# Side-chain replacements in a nanobody designed against a YlbF family regulator

The target is a YlbF family regulator from Methanomicrobia, possibly just one domain of it: MRFSKQEKNMKTMRAANIIEKDVILNMDETVAAEMEFYEQILKKFRSKYGDLTEFESKIANAELPEHPNWEKSIEYRNAYEELENLKRIKGVFDWILNSLTQQKHSSESAILQKPLRT

The starting nanobody, numbered sequentially along the chain rather than by an antibody scheme, is: QVQLQESGGGLVQAGGSLRLSCTVSGRTDDIIALGWFRQAAGKGREFVAAMNSDGTNTYHTDSVKGRFTISKDSAKNTMYLQMNSLKPEDTAVYYCAHSTTLLGLRSPSSYDNWGQGTQVTVSS

This is the structural model for those sequences.
Amino acid sequence: MRFSKQEKNMKTMRAANIIEKDVILNMDETVAAEMEFYEQILKKFRSKYGDLTEFESKIANAELPEHPNWEKSIEYRNAYEELENLKRIKGVFDWILNSLTQQKHSSESAILQKPLRT
Amino acid sequence: QVQLQESGGGLVQAGGSLRLSCTVSGRTDDIIALGWFRQAAGKGREFVAAMNSDGTNTYHTDSVKGRFTISKDSAKNTMYLQMNSLKPEDTAVYYCAHSTTLLGLRSPSSYDNWGQGTQVTVSS
Repeated sequence: MRFSKQEKNMKTMRAANIIEKDVILNMDETVAAEMEFYEQILKKFRSKYGDLTEFESKIANAELPEHPNWEKSIEYRNAYEELENLKRIKGVFDWILNSLTQQKHSSESAILQKPLRT
Repeated sequence: QVQLQESGGGLVQAGGSLRLSCTVSGRTDDIIALGWFRQAAGKGREFVAAMNSDGTNTYHTDSVKGRFTISKDSAKNTMYLQMNSLKPEDTAVYYCAHSTTLLGLRSPSSYDNWGQGTQVTVSS
């Protein structure tokens, strides 16, 4: 029985891909938990103040008193922007995970199709 | 000015539990968020958990999810970190902090004032 250099390299590449995937999955789960936090905060803001842009317009048009509404609108906008930023980050992690999975499968298929040589 | 003081740290065996307290005093009207961080020897401050000012929304870093729970007692202006199933890698100085914003709560730079820290040591 002979072990090829390609088989050893394939096992090494597979182990490295698994480690990278685990790191990205852990970061992805952390982002998802943070997204849930802001989603729940935004649900409460929307219930109390309505749509963000509409709320901001009412303050700007003097349809609502600036205090305390302006301060609340800043925190409402902050939660909204943080969630939008987290969605972008989540999209990047999802894309990376897809690429790692596709690259792993392609490398395994190509190696398994090659004939063994002595 | 906001002042924070941690307590409840100590030495505990792996698998044990501790509850940390953070008493918040001074001008608390502008507090929007509260958080727990930890700093192991030779490392930077690592995010552990955060909550909004009334304690109704919380989130935790993944490595402590299901083991640690952030909470608040509104009557006492006290935040807690209940730590269960402690591991040696949880050994660190734990800090509480407050923020006047909901932006970037995982970053230490988003927090305005800090406690002096309490040591948690988990032995195997």

Every structure and binding effect here is a computed prediction, presumably a reasonable guess but never a measurement.

1. The first variant is T101S+R106G, both in the binder's CDR3 loop. Thr101 only grazes the target's Asn78, while Arg106 lies against Thr30 and forms a salt bridge with Glu34. Should this be considered a predicted gain-of-binding variant? No, it is predicted to lose binding, so the starting design remains the baseline. No reliable bound structure emerges. Losing the salt bridge is a plausible cause, though the two replacements cannot be separated.

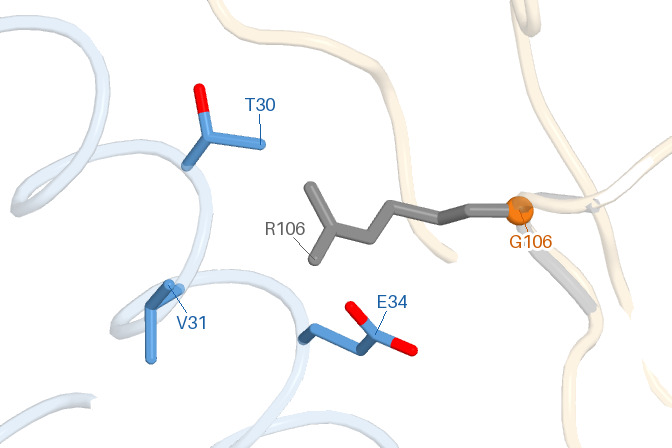
R106G, overlaid on the earlier design's pose, beside Thr30, Val31 and Glu34, with the old side chain gray, the new one orange and target residues blue. Each close-up shows one of several predicted models, with close polar atoms joined by dashes; the discussion ignores those that don't recur across predictions.

2. N57Y changes a CDR2 asparagine that touches the target's Phe37 and Ile41 and hydrogen-bonds to Lys44. Which word fits its predicted binding, stronger or weaker? Weaker, and the baseline stays. The variant's placement on the target is uncertain. In this baseline's arrangement, a bulky ring may be unable to stand in for the small, hydrogen-bonded amide.

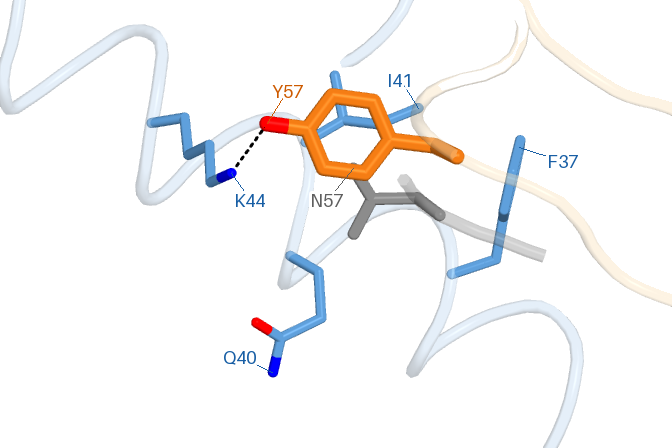
N57Y with the target's Phe37, Gln40, Ile41 and Lys44.

3. The binder's Leu102, in CDR3, rests on the target's Ile41 and hydrogen-bonds through its backbone to Tyr38. Would L102P be expected to bind any differently from the baseline? Yes, more weakly, so leucine stays. The prediction settles on no dependable arrangement. Proline constrains the backbone and lacks leucine's hydrophobic reach, so it could disturb both contacts.

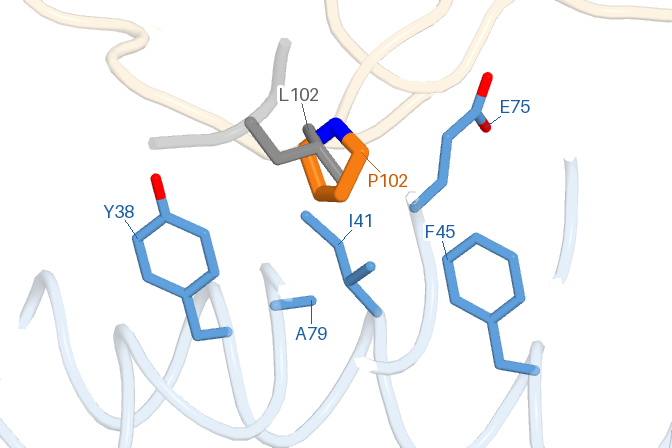
L102P among the target's Tyr38, Ile41, Phe45, Glu75 and Ala79.

4. T56D replaces a CDR2 threonine that hydrogen-bonds to the target's Lys44. Is this variant predicted to be worse at binding than the baseline? Yes, worse, and it is dropped. Its docking is uncertain, and the contacts do not explain why, since an acid near a lysine looks like a natural match.

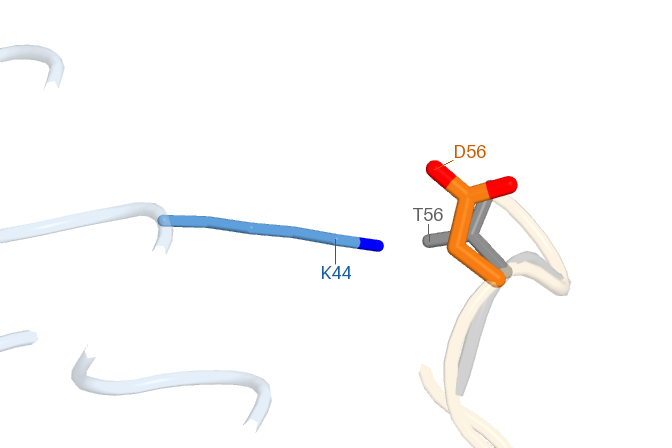
T56D and the target's Lys44, overlaid on the earlier design's pose.

5. The binder's Leu103, in CDR3, sits against the target's Asn78 and Glu82. Is L103K going to bind worse in the prediction? No, far better, and it becomes the baseline. Lys103 keeps the Asn78 contact but no longer rests on Glu82. Elsewhere, the binder's Leu102 gains contact with the target's Glu75, and its framework residue Asp62 with Thr30. A positive charge probably suits this polar, acidic patch better than leucine does, although no salt bridge appears.

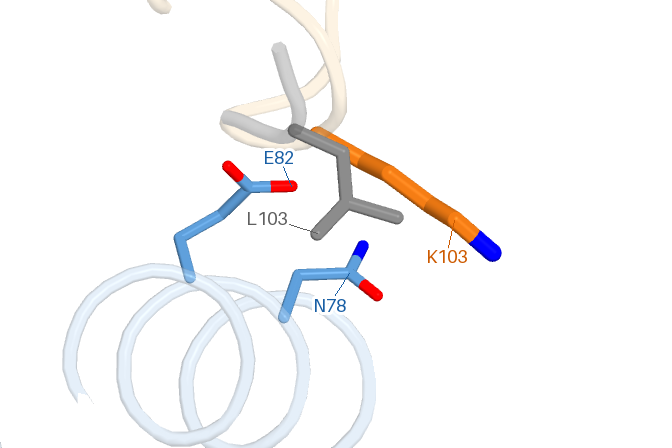
L103K beside the target's Asn78 and Glu82.

6. In this baseline, the binder's Leu102 nestles against the target's Ile41, Phe45 and Glu75, with backbone hydrogen bonds to Tyr38 and Glu75. Should L102Q count as a predicted gain of binding? No, it is a large predicted loss, and the baseline holds. The complex cannot be modelled with confidence. Glutamine could in principle keep the backbone bonds, which suggests that the trouble is a polar amide against hydrophobic Ile41 and Phe45.

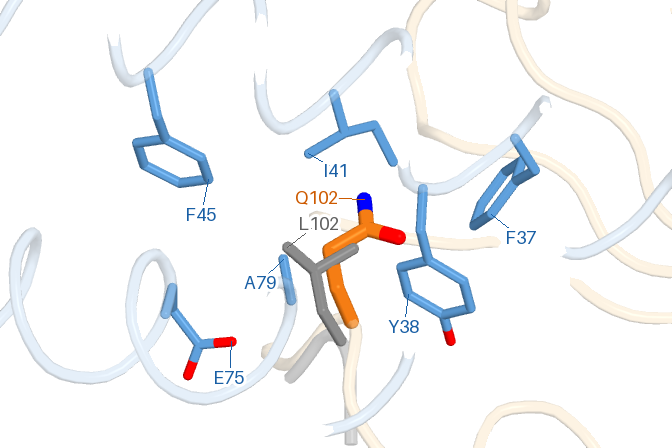
L102Q, overlaid on the earlier design's pose, with the target's Tyr38, Ile41, Phe45 and Glu75.

7. D54P replaces a CDR2 aspartate that forms a salt bridge with the target's Lys44. Is the predicted binding stronger or weaker? Much weaker, so Asp54 stays. The variant finds no convincing position on the target. Proline cannot make the salt bridge and may also bend the loop away from its former shape.

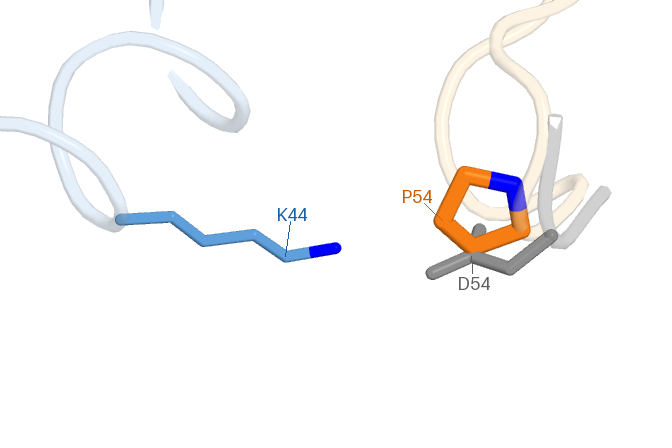
D54P and the target's Lys44, overlaid on the earlier design's pose.

8. T56S+L105K changes two binder loops. Thr56 in CDR2 hydrogen-bonds to the target's Lys44, and Leu105 in CDR3 leans on Phe37. Would the pair change predicted binding relative to the baseline? Yes, it weakens it greatly, and neither replacement is kept. The bound arrangement becomes uncertain. Serine retains a hydroxyl, so swapping a snug hydrophobic partner of Phe37 for a charged one is the likelier problem, though neither change is tested alone.

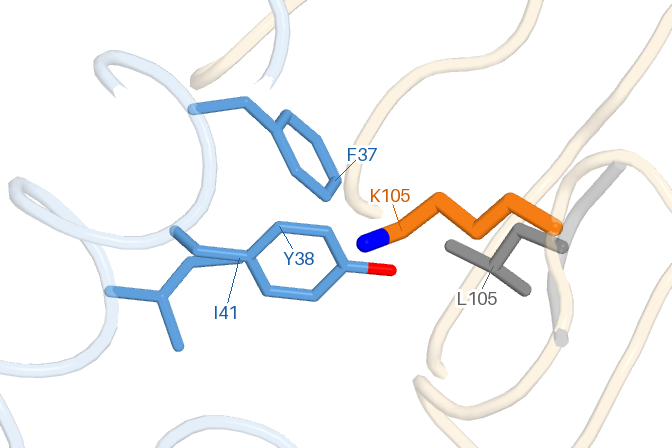
L105K, overlaid on the earlier design's pose, near the target's Phe37, Tyr38 and Ile41.

9. M51W+T58Q replaces two CDR2 residues that only brush the target's Phe37. Is this variant expected to be worse at binding than the baseline? Yes, far worse, and it is set aside. No trustworthy complex results, and such faint original contacts hardly explain that. The larger side chains might distort the nanobody's own loop.

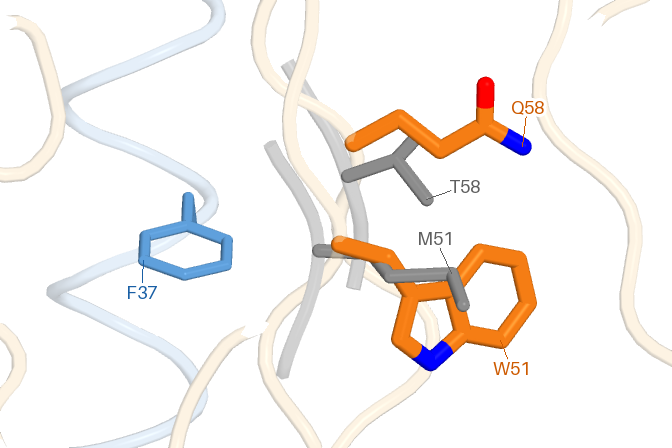
M51W+T58Q by the target's Phe37, overlaid on the earlier design's pose.

10. D54E keeps the negative charge of the binder's Asp54, the salt-bridge partner of the target's Lys44, but adds one carbon to the side chain. Is it going to bind worse in the prediction? Yes, much worse, leaving the baseline unchanged. Its placement is unreliable. Taken with D54P, this suggests that aspartate's short reach or its effect on loop shape matters, and that charge alone is not enough.

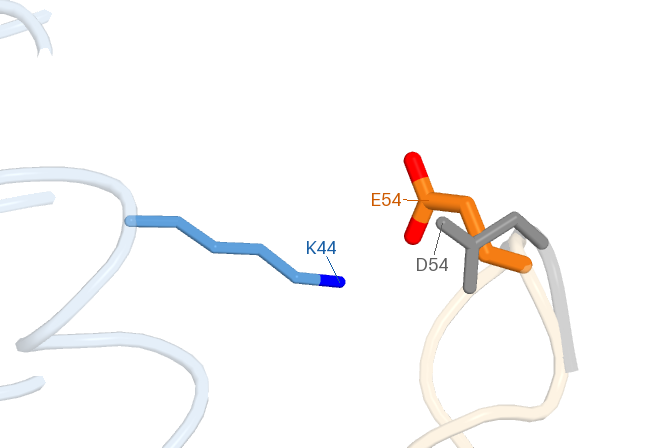
D54E and the target's Lys44, overlaid on the earlier design's pose.

11. N52S+L102E alters the binder's Asn52, which meets the target's Phe37 from CDR2, and Leu102, which contacts Tyr38, Ile41, Phe45 and Glu75. Should it be considered a predicted gain-of-binding variant? No, predicted binding falls sharply, and both replacements are discarded. The docking is unresolved. Glutamate would bring a charge into a hydrophobic site and close to the target's acidic Glu75. That fits the other losses at position 102, but N52S may contribute too.

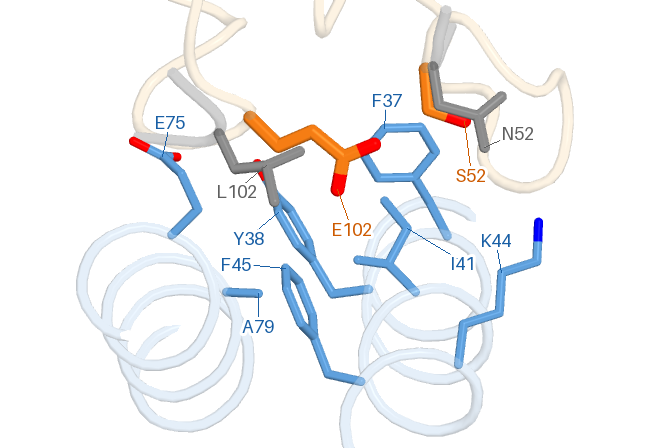
N52S+L102E, overlaid on the earlier design's pose, with the target's Phe37, Tyr38, Ile41, Phe45 and Glu75.

12. N57Y returns, this time on the baseline carrying Lys103, where the binder's Asn57 touches the target's Phe37 and Gln40. Is predicted binding stronger or weaker? Far stronger, and this becomes the baseline. Tyr57 spreads across Phe37, Gln40 and Lys44, and the framework's Lys65 gains a hydrogen bond to the target's Asn26. Two hydrogen bonds disappear, from the binder's Thr56 to Lys44 and from its Tyr59 to Glu34. Only L103K distinguishes this from variant 2. It may shift the fit so that Asn57, no longer bonded to Lys44, can profitably give way to a broad ring.

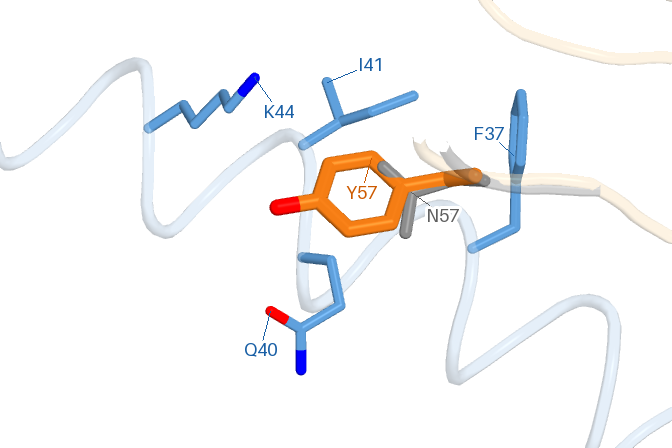
N57Y against the target's Phe37, Gln40, Ile41 and Lys44.

13. Y59V+T100N replaces Tyr59 in CDR2, which lies across the target's Glu34 and Phe37, and Thr100 in CDR3, which just reaches Glu75. Would it be expected to bind any differently from the baseline? Yes, far more weakly, so it is not kept. The prediction cannot place it securely. Valine is probably too short to cover the surface the ring does, although T100N may share the blame.

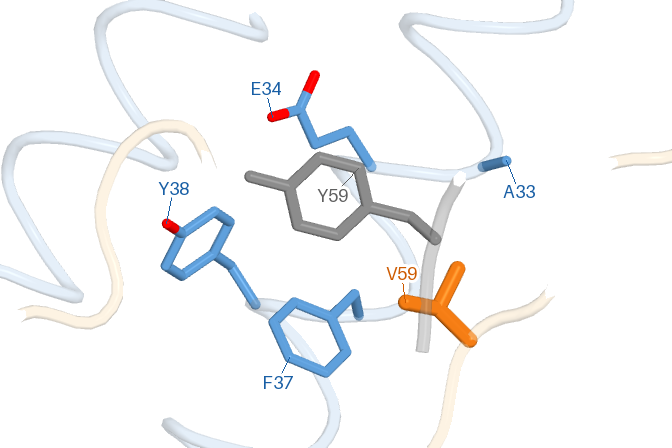
Y59V with the target's Ala33, Glu34, Phe37 and Tyr38.

14. T101H+L105Y puts two rings into CDR3. The binder's Thr101 now hydrogen-bonds to the target's Glu75 and Asn78, and Leu105 still rests on Phe37. Is this variant predicted to be worse at binding than the baseline? Yes, by a wide margin, and the baseline stands. There is no clear bound structure. Histidine may not reproduce threonine's hydrogen bonds, tyrosine may crowd the space beside Phe37, or both may interfere.

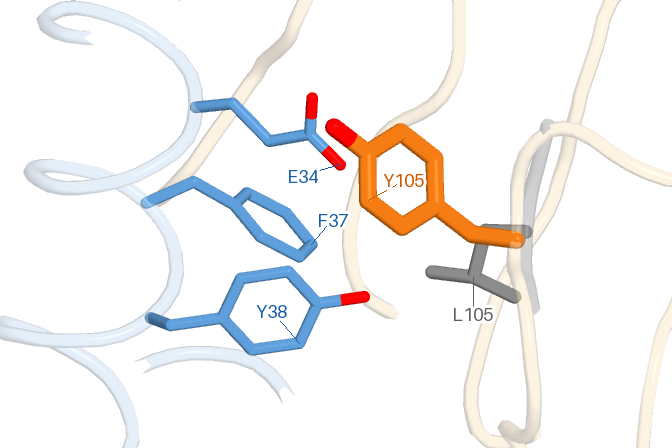
L105Y, overlaid on the earlier design's pose, near the target's Glu34, Phe37 and Tyr38.

15. T101K+G104R adds two positive charges to CDR3. The binder's Thr101 hydrogen-bonds to the target's Glu75 and Asn78, and the backbone of Gly104 to Glu82. Is the variant going to bind worse in the prediction? Yes, far worse, so neither replacement carries forward. Lys101 merely skims Glu75 and Arg104 merely skims Glu82, with the original hydrogen bonds gone. The binder's Leu102 also loses its backbone bond to Tyr38 and Tyr57 its contact with Lys44, though Tyr59 regains its bond to Glu34. The long side chains seem to unseat a close-fitting loop despite their complementary charge.

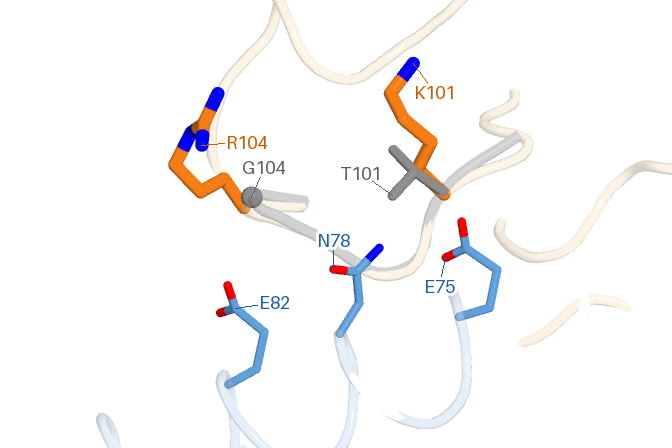
T101K+G104R facing the target's Glu75, Asn78 and Glu82.

16. Y59F+T100E changes the binder's Tyr59, which lies on the target's Glu34 and Phe37, and Thr100, which has only a marginal contact with Glu75. Should this be considered a predicted gain-of-binding variant? Yes, it is predicted to gain binding and becomes the baseline. Phe59 keeps both ring contacts, while Glu100 remains at the fringe of Glu75. Tyrosine's hydroxyl makes no bond to Glu34 in the preceding baseline, so it is probably dispensable. The contacts do not explain the gain or show which replacement supplies it.

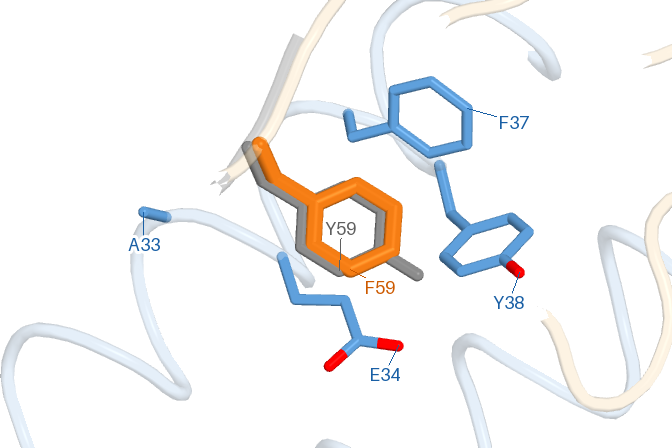
Y59F with the target's Ala33, Glu34, Phe37 and Tyr38.

The best design overall carries N57Y+Y59F+T100E+L103K, has a confidently modelled interface and is predicted to bind far better than the start: QVQLQESGGGLVQAGGSLRLSCTVSGRTDDIIALGWFRQAAGKGREFVAAMNSDGTYTFHTDSVKGRFTISKDSAKNTMYLQMNSLKPEDTAVYYCAHSETLKGLRSPSSYDNWGQGTQVTVSS

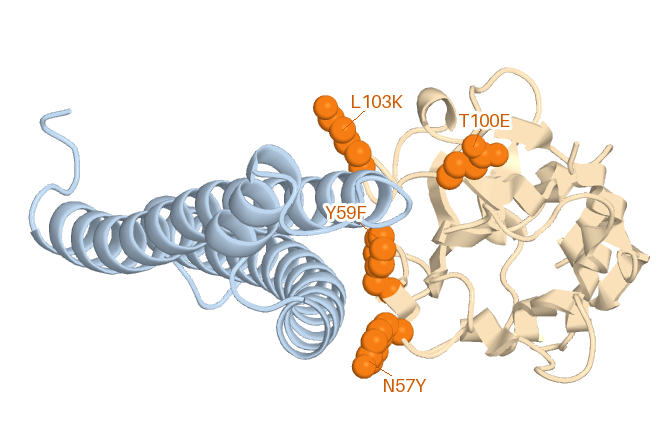
The whole final complex, with the target pale blue, the binder pale orange and the side chains that differ from the start as orange spheres.

On this helical target, the predictions favor a hydrophobic center ringed by polar contacts. The target's Phe37 is surrounded by the binder's Asn52, Tyr57, Phe59 and Leu105. Aromatic rings suit positions 57 and 59, although tyrosine at 57 is favored only with Lys103 present. Position 102 calls for leucine against the target's Ile41 and Phe45, with its backbone bonded to Tyr38 and Glu75.

Around that center, the predictions favor a small hydrogen-bonding threonine at binder position 101 for the target's Glu75 and Asn78, lysine at 103 beside Asn78, and glycine at 104 with its backbone bonded to Glu82. Three salt bridges complete the modelled interface, from the binder's Asp54, Lys65 and Arg106 to the target's Lys44, Glu29 and Glu34, respectively.

The predictions argue against proline or polar side chains at binder position 102, proline or even glutamate at 54, and aspartate at 56. On the less direct evidence of paired replacements, they also discourage bulk at 101 and 104, lysine or tyrosine at 105, and removing the ring at 59 or the arginine at 106. Opposite charge alone is a poor guide here: the favored side chains also appear to fit the space available.